The target is a phosphohistidine phosphatase from Entotheonella, possibly just one domain of it.

Target sequence: MELFLMRHGIAAKPQFYDSDRQRPLTDQGAQQHDRVIRILAPLIEPLDHLLTSPYTRARQTAEITAAALSCANPVEETDCLADDCSVDTVLHLLQQYPPSAHVLCVGHEPHMSHLSAVFLDGKGRSVISFQPGSVVSLAFRGHPQAGQGALRFFLQPAEVLLLAGQ

Starting nanobody, numbered sequentially along the chain: QVQLVESGGGLVQPGGSLRLSCAASRSISSFSVAGWYRQAPGKERESVASHISDGLIIYADSVKGRFTISRDNAKNTVYLQMNSLKPEDTAVYYCTTREYNRPRLSWGQGTQVTVSS

Folding the sequences together gives this model.
């Protein structure tokens, strides 16, 4: 499986929203993600499945992604990508997809860092931190398993935009 | 498959304005994305403006502050208001949509916009 783990883009400040679930991307955060994902598209597409946390900021990030690149299936919401979902629950979810699939997941910190660490070294102590809109690419010979991920890249929006001269 | 029909293109002088319309064969409230792309001669298509279902709007840097995307759900129509037009805005403009249950963008036939003295 080619697995992509992405943190949602830059979101509005928490103090302006009664529900954290409803907290959206900022206009600038949405524009940044659109620019970044169009640059990254050749490294990611074609996707088979695009999965997202149901939180507004994650769903918006997924919809911008789906507008910018080729995906074989509609955007799918799952509570398994909410910040409180266990690693074992995510592993069980990913087993429902073909082992050869290209799957992108939009989620939250610290969940994305934790998943990445478990897939890379099996222990879950992360040495990487996702900025809003960061993406990691992990390759597996079959379905994802702890400690079996091969890191292909970890890219953050600032570096992507700098390299593209934007 | 949704049908999209663009109108409102034409010839305009630099600094002028045009309003593009895109009539959809289905309710635009079912779209997760509605937007505009353009393609200039000898260039790749580029995104100009996108309206995301949650009220989020994205503009290309080259048109920000000059172009405004909007929609009228009662008329099933998406608009692109283009002000302070420049010769660099000369292109074929395409309406694009994606429905919640569809993986890919649907495209209109395009409408020509020409900005020339």
């Amino acid at each position: 499986m080619e697995l992509f783990l992405m943190r949602h883009g830059i979101a509005a400040k928490p103090q302006f929203y009664d529900s954290d679930r409803q907290r959206p991307l900022t206009d600038q955060g949405a524009q940044q993600h659109d620019r970044v994902i169009r640059i990254l598209a050749p490294l990611i597409e074609p996707l088979d499945h695009l999965l997202t946390s149901p939180y507004t900021r994650a769903r918006q990030t997924a919809e911008i992604t789906a507008a910018a690149l080729s995906c074989a299936n509609p955007v799918e919401e799952t509570d398994c990508l909410a910040d409180d979902c266990s690693v074992d629950t995510v592993l069980h979810l990913l087993q429902q997809y073909p082992p050869s699939a290209h799957v992108l997941c939009v989620g939250h910190e610290p969940h994305m860092s934790h998943l990445s660490a478990v897939f890379l070294d099996g222990k879950g102590r992360s040495v990487i931190s996702f900025q809003p809109g960061s993406v990691v690419s992990l390759a597996f010979r079959g379905h994802p398993q702890a400690g079996q991920g091969a890191l292909r890249f970890f890219l953050q929006p600032a570096e992507v935009l700098l390299l593209a001269g934007q | 498959q949704v049908q999209l029909v663009e109108s409102g293109g034409g010839l305009v002088q630099p600094g002028g304005s045009l309003r593009l319309s895109c009539a959809a064969s289905r309710s635009i409230s079912s779209f997760s994305v509605a937007g505009w792309y353009r393609q200039a001669p000898g260039k790749e298509r580029e995104s100009v403006a996108s309206h995301i279902s949650d009220g989020l709007i994205i503009y290309a840097d080259s048109v920000k502050g000059r172009f405004t995307i909007s929609r009228d759900n009662a008329k099933n129509t998406v608009y692109l208001q283009m002000n302070s037009l420049k010769p660099e805005d000369t292109a074929v403009y395409y309406c694009t949509t994606r429905e919640y249950n569809r993986p890919r963008l649907s495209w209109g036939q395009g409408t020509q916009v020409t900005v020339s003295s």

All structures and outcomes here are what a computational model expects, and real binding may differ.

Trial 1 puts Y59E/Y100F/R102W into the starting nanobody, and the set is computed to be unfavorable. All three binder residues sit at the fringe of the interface: Y59 in CDR2 grazes target Q31, while in CDR3, Y100 lies near target R59 and P74, and R102 near P74. The variant cannot be placed reliably on the target, and such light contacts don't reveal which mutation is responsible. The starting design remains the running best.

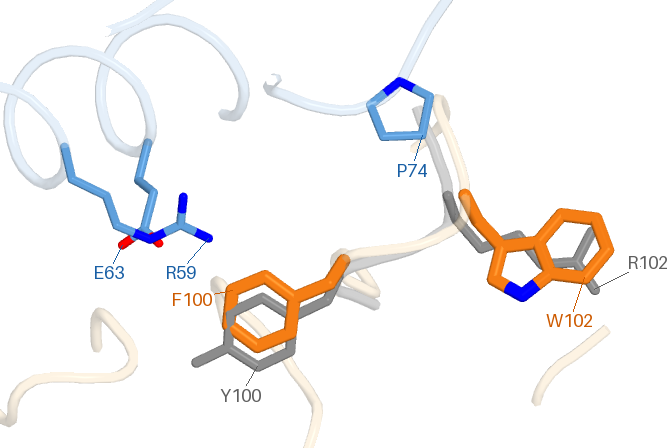
Y100F/R102W near target R59, E63 and P74, with old side chains in gray, new ones in orange and target residues in blue. Dashes in these pictures mark polar contacts in a single prediction; only those that persist from model to model count as bonds in the text.

Trial 2, I58P, is strongly disfavored by the calculation. Binder I58 in CDR2 rests against A30, D34 and I64, where two helical stretches of the target lie side by side. With proline, no convincing complex emerges. Proline has less reach, lacks a backbone NH and restricts the chain, so it probably costs both the packing and the local shape of CDR2.

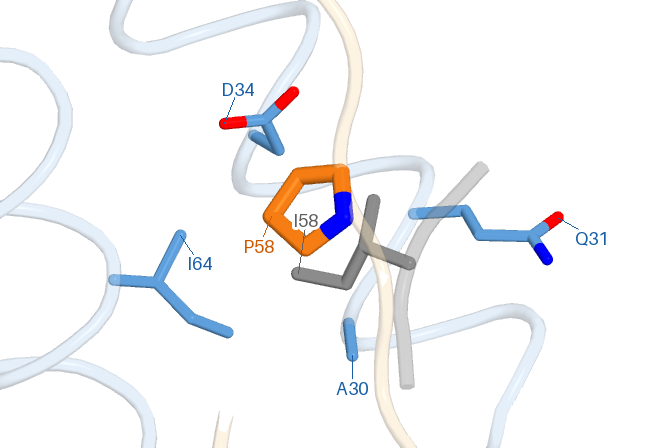
I58P with target A30, Q31, D34 and I64.

In trial 3, the CDR3 pair R98S/N101S is computed to be very unfavorable. Binder R98 forms a salt bridge with target E63, whereas N101 only brushes P74. The variant's position on the target is uncertain. A short, neutral serine cannot replace that salt bridge, which makes R98S the likelier cause, although the two mutations are not separated.

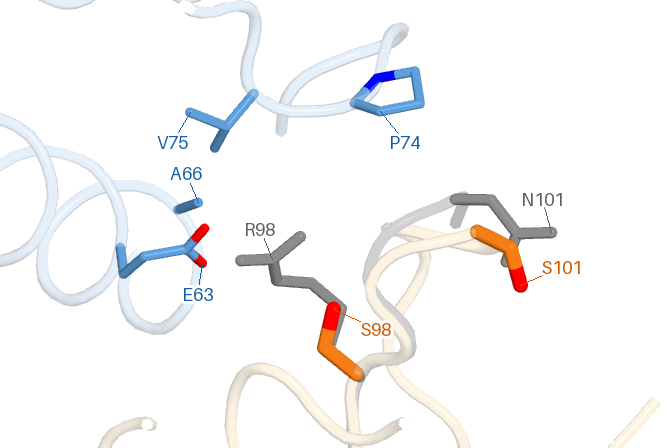
R98S/N101S, laid onto the earlier design's pose, with target E63, A66, P74 and V75.

Trial 4 combines I58T/Y100M, which the calculation heavily disfavors. Threonine keeps the branching of isoleucine but is shorter and brings a hydroxyl to the patch formed by target A30, D34 and I64. Methionine removes an aromatic ring that lay loosely by target R59 and P74. No dependable arrangement is found. Poorer nonpolar packing at binder position 58 would explain it, but Y100M may contribute.

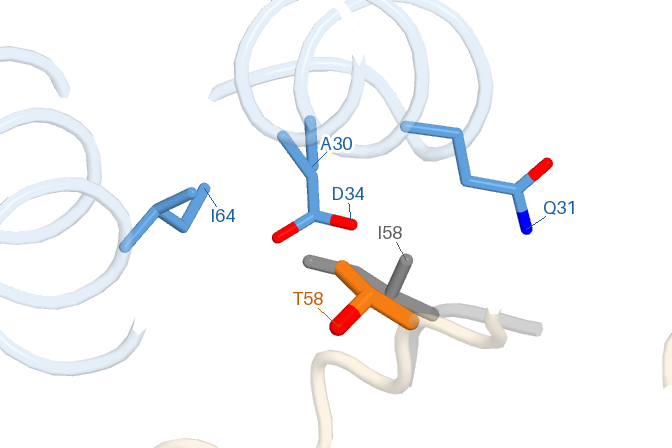
I58T with target A30, Q31, D34 and I64.

Trial 5 is I58R alone, and it is computed to be highly unfavorable. Arginine might in principle pair with target D34, but the model finds no trustworthy way to dock the variant. A long, charged side chain is presumably a poor match for target A30 and I64. Together with the proline and threonine results, this suggests that the site prefers the size and hydrophobicity of isoleucine.

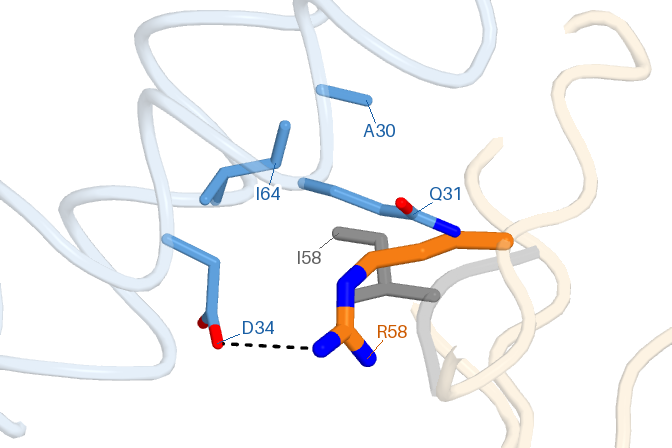
I58R with target A30, Q31, D34 and I64.

The calculation disfavors trial 6, the CDR2 charge reversal D54R. Binder D54 makes only slight contact with target Q60, yet replacing it leaves the binding mode unresolved. Target R59 is close by, so one plausible reading is that an acid suits this neighborhood and another positive charge is repelled. The running best is still the starting design.

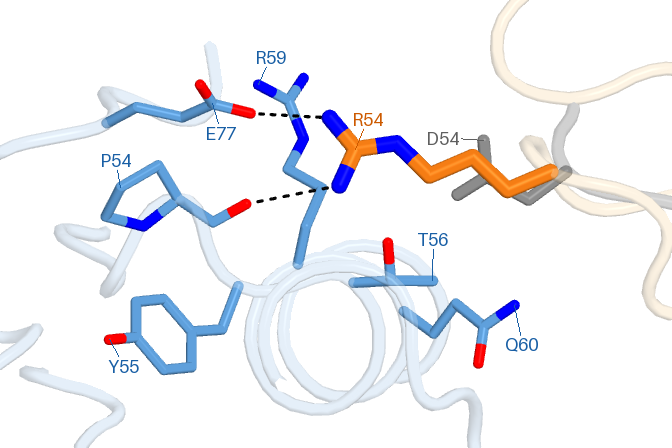
D54R with target P54, Y55, T56, R59, Q60 and E77.

Trial 7 changes CDR3 with N101R/P103G/L105Q and is computed to be favorable. Binder R101 skims target P74, just as the asparagine did. P103 had packed against target A72 and N73, while G103 lies lightly along the loop from C71 to P74. Q105 extends the leucine's faint contact with target A67 to A66 and S70.

The more telling changes are elsewhere. Binder R98 gains hydrogen bonds to the backbone of target C71 and N73, and binder D54 gains a salt bridge with target R59. Trading a rigid proline for glycine may let CDR3 settle so that arginine can reach the loop's carbonyls, though no single mutation can be credited. All three are carried into the new running best.

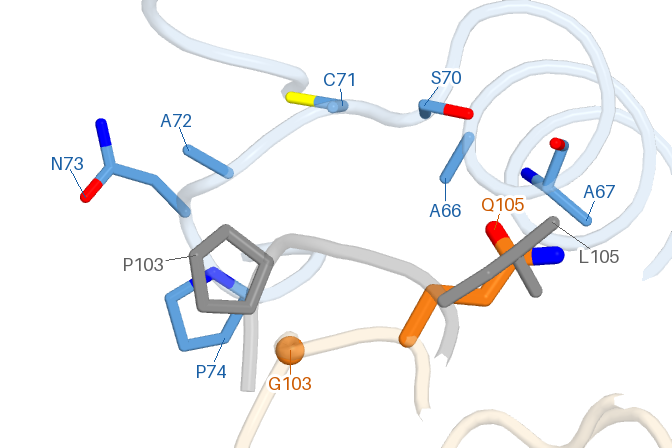
P103G/L105Q with target A66, A67, S70, C71, A72, N73 and P74.

For trial 8, S32Y/V33A/G103D, the result is strongly disfavored by the calculation. In CDR1, binder S32 sits against target E63 and V33 against A67, while G103 borders the target loop. The mutations add a large ring, trim a nonpolar contact and put a charge where there was no side chain. The variant has no well-defined placement. Crowding at position 32 or 103 is possible, but this trial cannot apportion the loss.

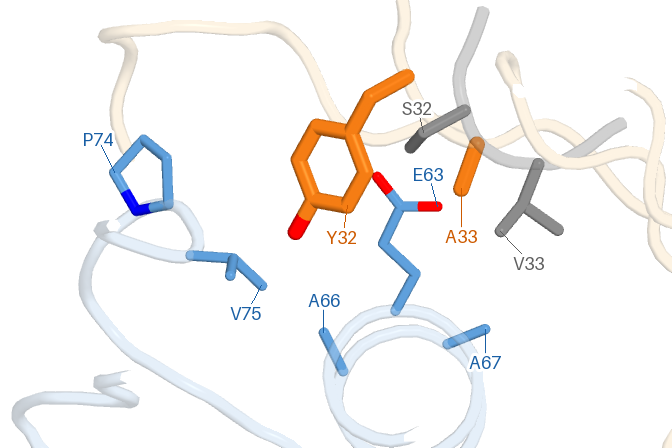
S32Y/V33A with target E63, A66, A67, P74 and V75.

Trial 9 makes the single CDR2 mutation S53I, and the calculation favors it. The serine donated a hydrogen bond to target E63. Isoleucine gives that up but packs against target R59, Q60 and E63, and its backbone hydrogen bonds to Q60. Binder D54 also comes to rest on target T56. Long polar side chains have nonpolar stems, and covering those stems appears to be worth more here than one small polar contact. S53I joins the running best.

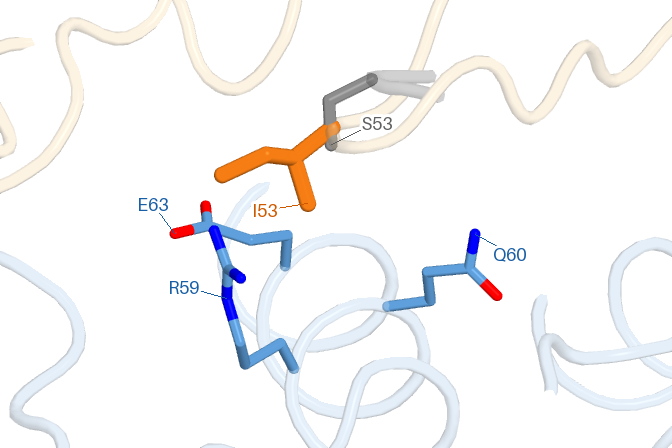
S53I with target R59, Q60 and E63.

Trial 10, V33A/R102S, is computed to be favorable. Binder A33 retains only a light touch on target A67, where valine had packed, and S102 lies loosely by A72, N73 and P74, where arginine had grazed P74. Around them the interface shifts. Binder I52 gains packing on target E63, D54 a hydrogen bond to Q60, and Q105 a hydrogen bond to S70. Meanwhile, binder S32 loses its hydrogen bond and packing with target E63, and I53 loses its backbone bond to Q60.

Smaller side chains may allow the nanobody to reseat a little, but their separate effects are unknown. The result does show that V33A, also present in trial 8, can be accommodated in the right context. Both mutations are kept in the running best.

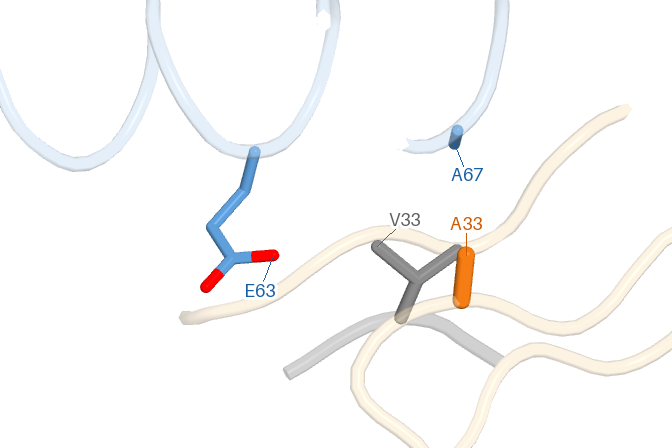
V33A with target E63 and A67.

Trial 11 takes S32Y on its own, and it is computed to be very unfavorable. By now binder S32 has only marginal contact with target E63, but with tyrosine the model cannot settle on a complex. There is probably too little room for a ring beside this helix, which would also account for trial 8. A residue that makes little contact can still need to be small.

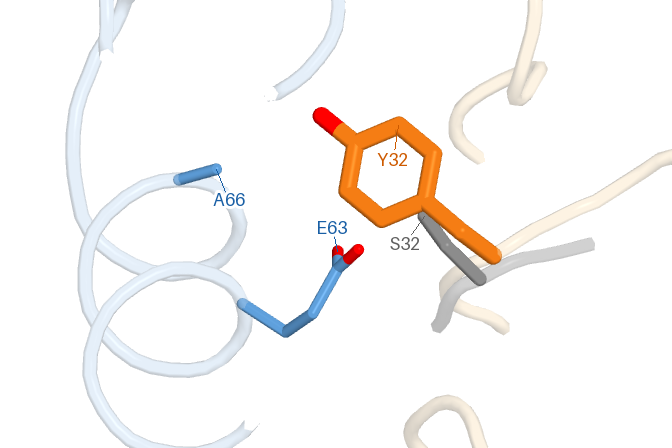
S32Y with target E63 and A66.

In trial 12, Y100V/G103M is sharply disfavored by the calculation. Binder Y100 lightly touches target E63 and P74, and G103 lies alongside C71, N73 and P74. No reliable binding geometry remains. Both replacements for G103, aspartate and methionine, appear in variants that lose heavily, so the position may need glycine's flexibility or small size. Neither is tested alone, however, and losing the tyrosine could matter too.

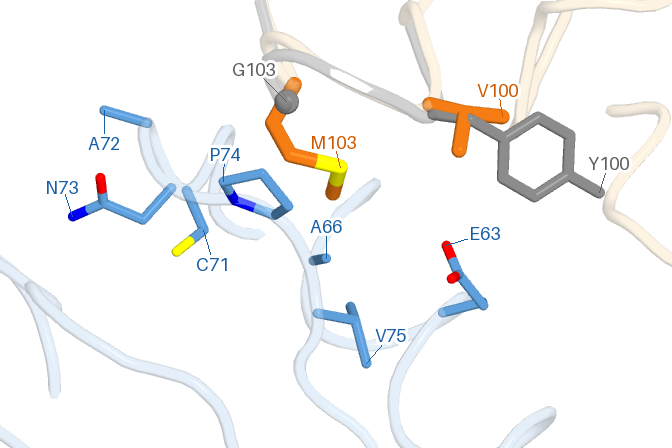
Y100V/G103M with target E63, A66, C71, A72, N73, P74 and V75.

Trial 13, I52R, is computed to be highly unfavorable. Binder I52 in CDR2 packs against target E63, and it lay against I64 in the starting design. Although the glutamate looks like a partner for arginine, the variant cannot be positioned with any certainty. As at binder position 58, the likely need is for a compact nonpolar side chain, and a nearby acid does not seem to compensate for forcing in a long, charged one.

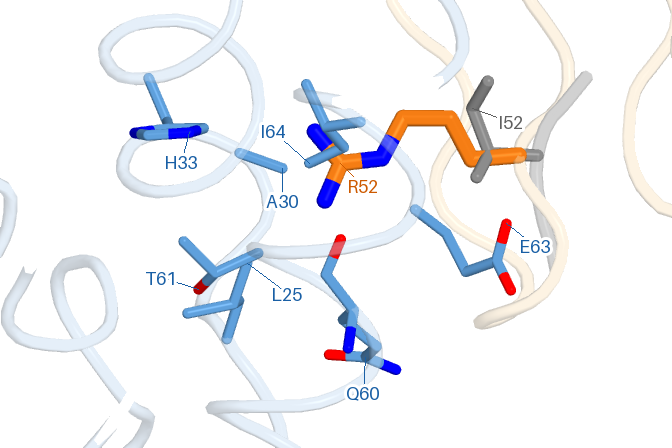
I52R, laid onto the earlier design's pose, with target L25, A30, H33, Q60, T61, E63 and I64.

With L56F, trial 14 is disfavored by the calculation. Binder L56 in CDR2 packs on target A30, and phenylalanine spreads further, over L25, D27, A30 and Q60. Its neighbors pay for this: binder I52 loses its packing on target E63, and I53 loses R59 and Q60. The ring seems to prop CDR2 away from that helix, so a broader contact at one position makes for a poorer overall fit. The running best keeps its leucine.

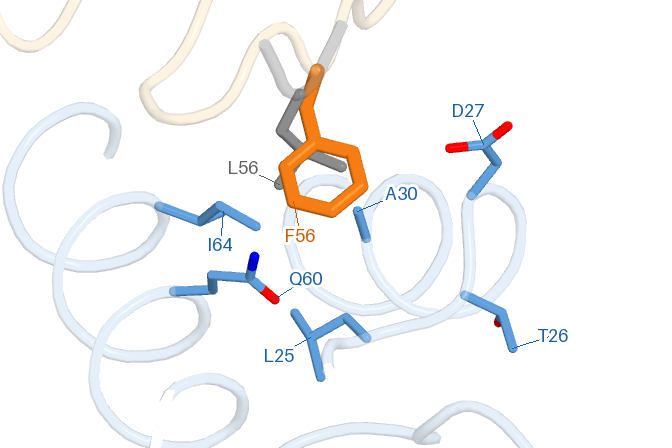
L56F with target L25, T26, D27, A30, Q60 and I64.

Trial 15 introduces A33Y/Y59L/Y100R, which is computed to be unfavorable. Binder Y33 restores packing on target A67, and L59 keeps the tyrosine's hydrogen bond to target Q31, as suits a bond made by the backbone. R100 replaces the light contacts with target E63 and P74 by a positive charge close to target R59.

Binder S32 regains its hydrogen bond and packing with target E63, and I58 packs on A30. However, I52 loses E63, and D54 loses both its salt bridge with R59 and its hydrogen bond to Q60. Charge repulsion and the loss of those D54 interactions are plausible causes, though the bulk of Y33 could also be shifting the nanobody. None of these mutations is kept.

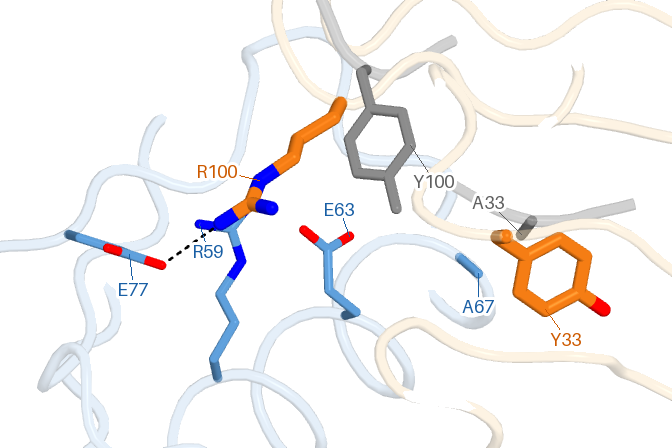
A33Y/Y100R with target R59, E63, A67 and E77.

The calculation strongly disfavors trial 16, I53T/R98S. Binder I53 covers target R59, Q60 and E63, while R98 lies on A66 and A67 and hydrogen bonds to the backbone of C71 and N73. Threonine offers less nonpolar surface, and serine is too short to span from helix to loop. The variant has no credible placement. The loss agrees with trials 3 and 9, but cannot be divided between the two mutations.

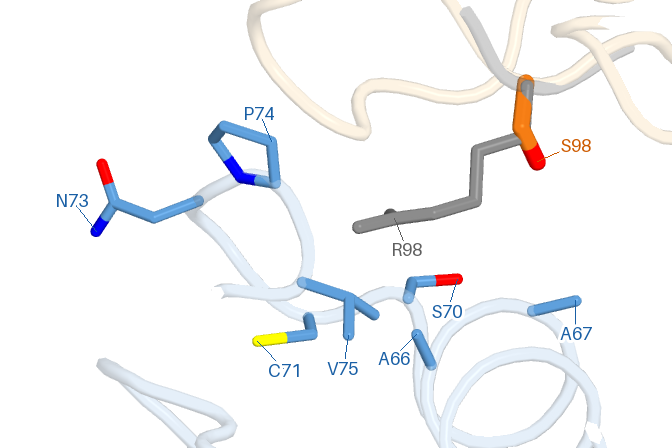
R98S, laid onto the earlier design's pose, with target A66, A67, S70, C71, N73, P74 and V75.

The best design overall is the one from trial 10, carrying V33A/S53I/N101R/R102S/P103G/L105Q. It is computed to be much more favorable than the start, and its interface is predicted with confidence.

Final sequence: QVQLVESGGGLVQPGGSLRLSCAASRSISSFSAAGWYRQAPGKERESVASHIIDGLIIYADSVKGRFTISRDNAKNTVYLQMNSLKPEDTAVYYCTTREYRSGRQSWGQGTQVTVSS

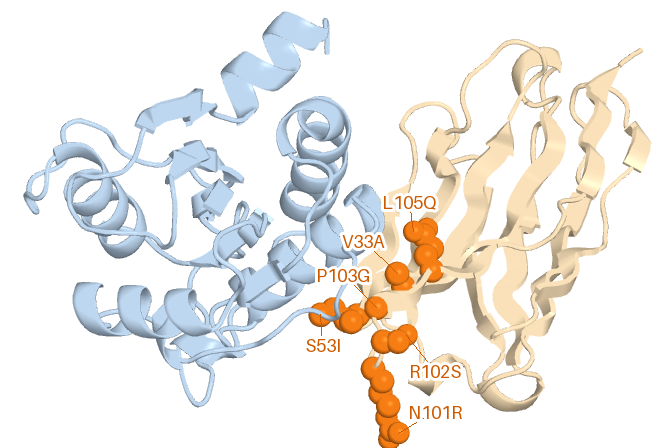
The whole final complex, with the target in pale blue, the binder in pale orange and side chains that differ from the start as orange spheres.

For this target, the predictions favor aliphatic CDR2 side chains laid against its helices: binder I52 on E63, I53 on R59, Q60 and E63, L56 on A30, and I58 on Q31, D34 and I64. They also favor an acid at binder position 54 to engage target R59 and Q60. In CDR3, the preferred arrangement has R98 reaching across target A66 and A67 to the loop backbone, Q105 bonding to target S70, and small residues at 102 and 103, although this evidence comes from combined mutations. Binder Y37 with target R38, D61 with R35, and the Y59 backbone with Q31 complete the modelled interface, with the first two untested by mutation.

The predictions argue against arginine at binder positions 52, 54 or 58, proline at 58, and aromatic bulk at 32 or 56. More tentatively, they discourage threonine at 53 or 58, shortening R98, adding a side chain at 103, and replacing Y100, particularly with a positive charge that would face target R59.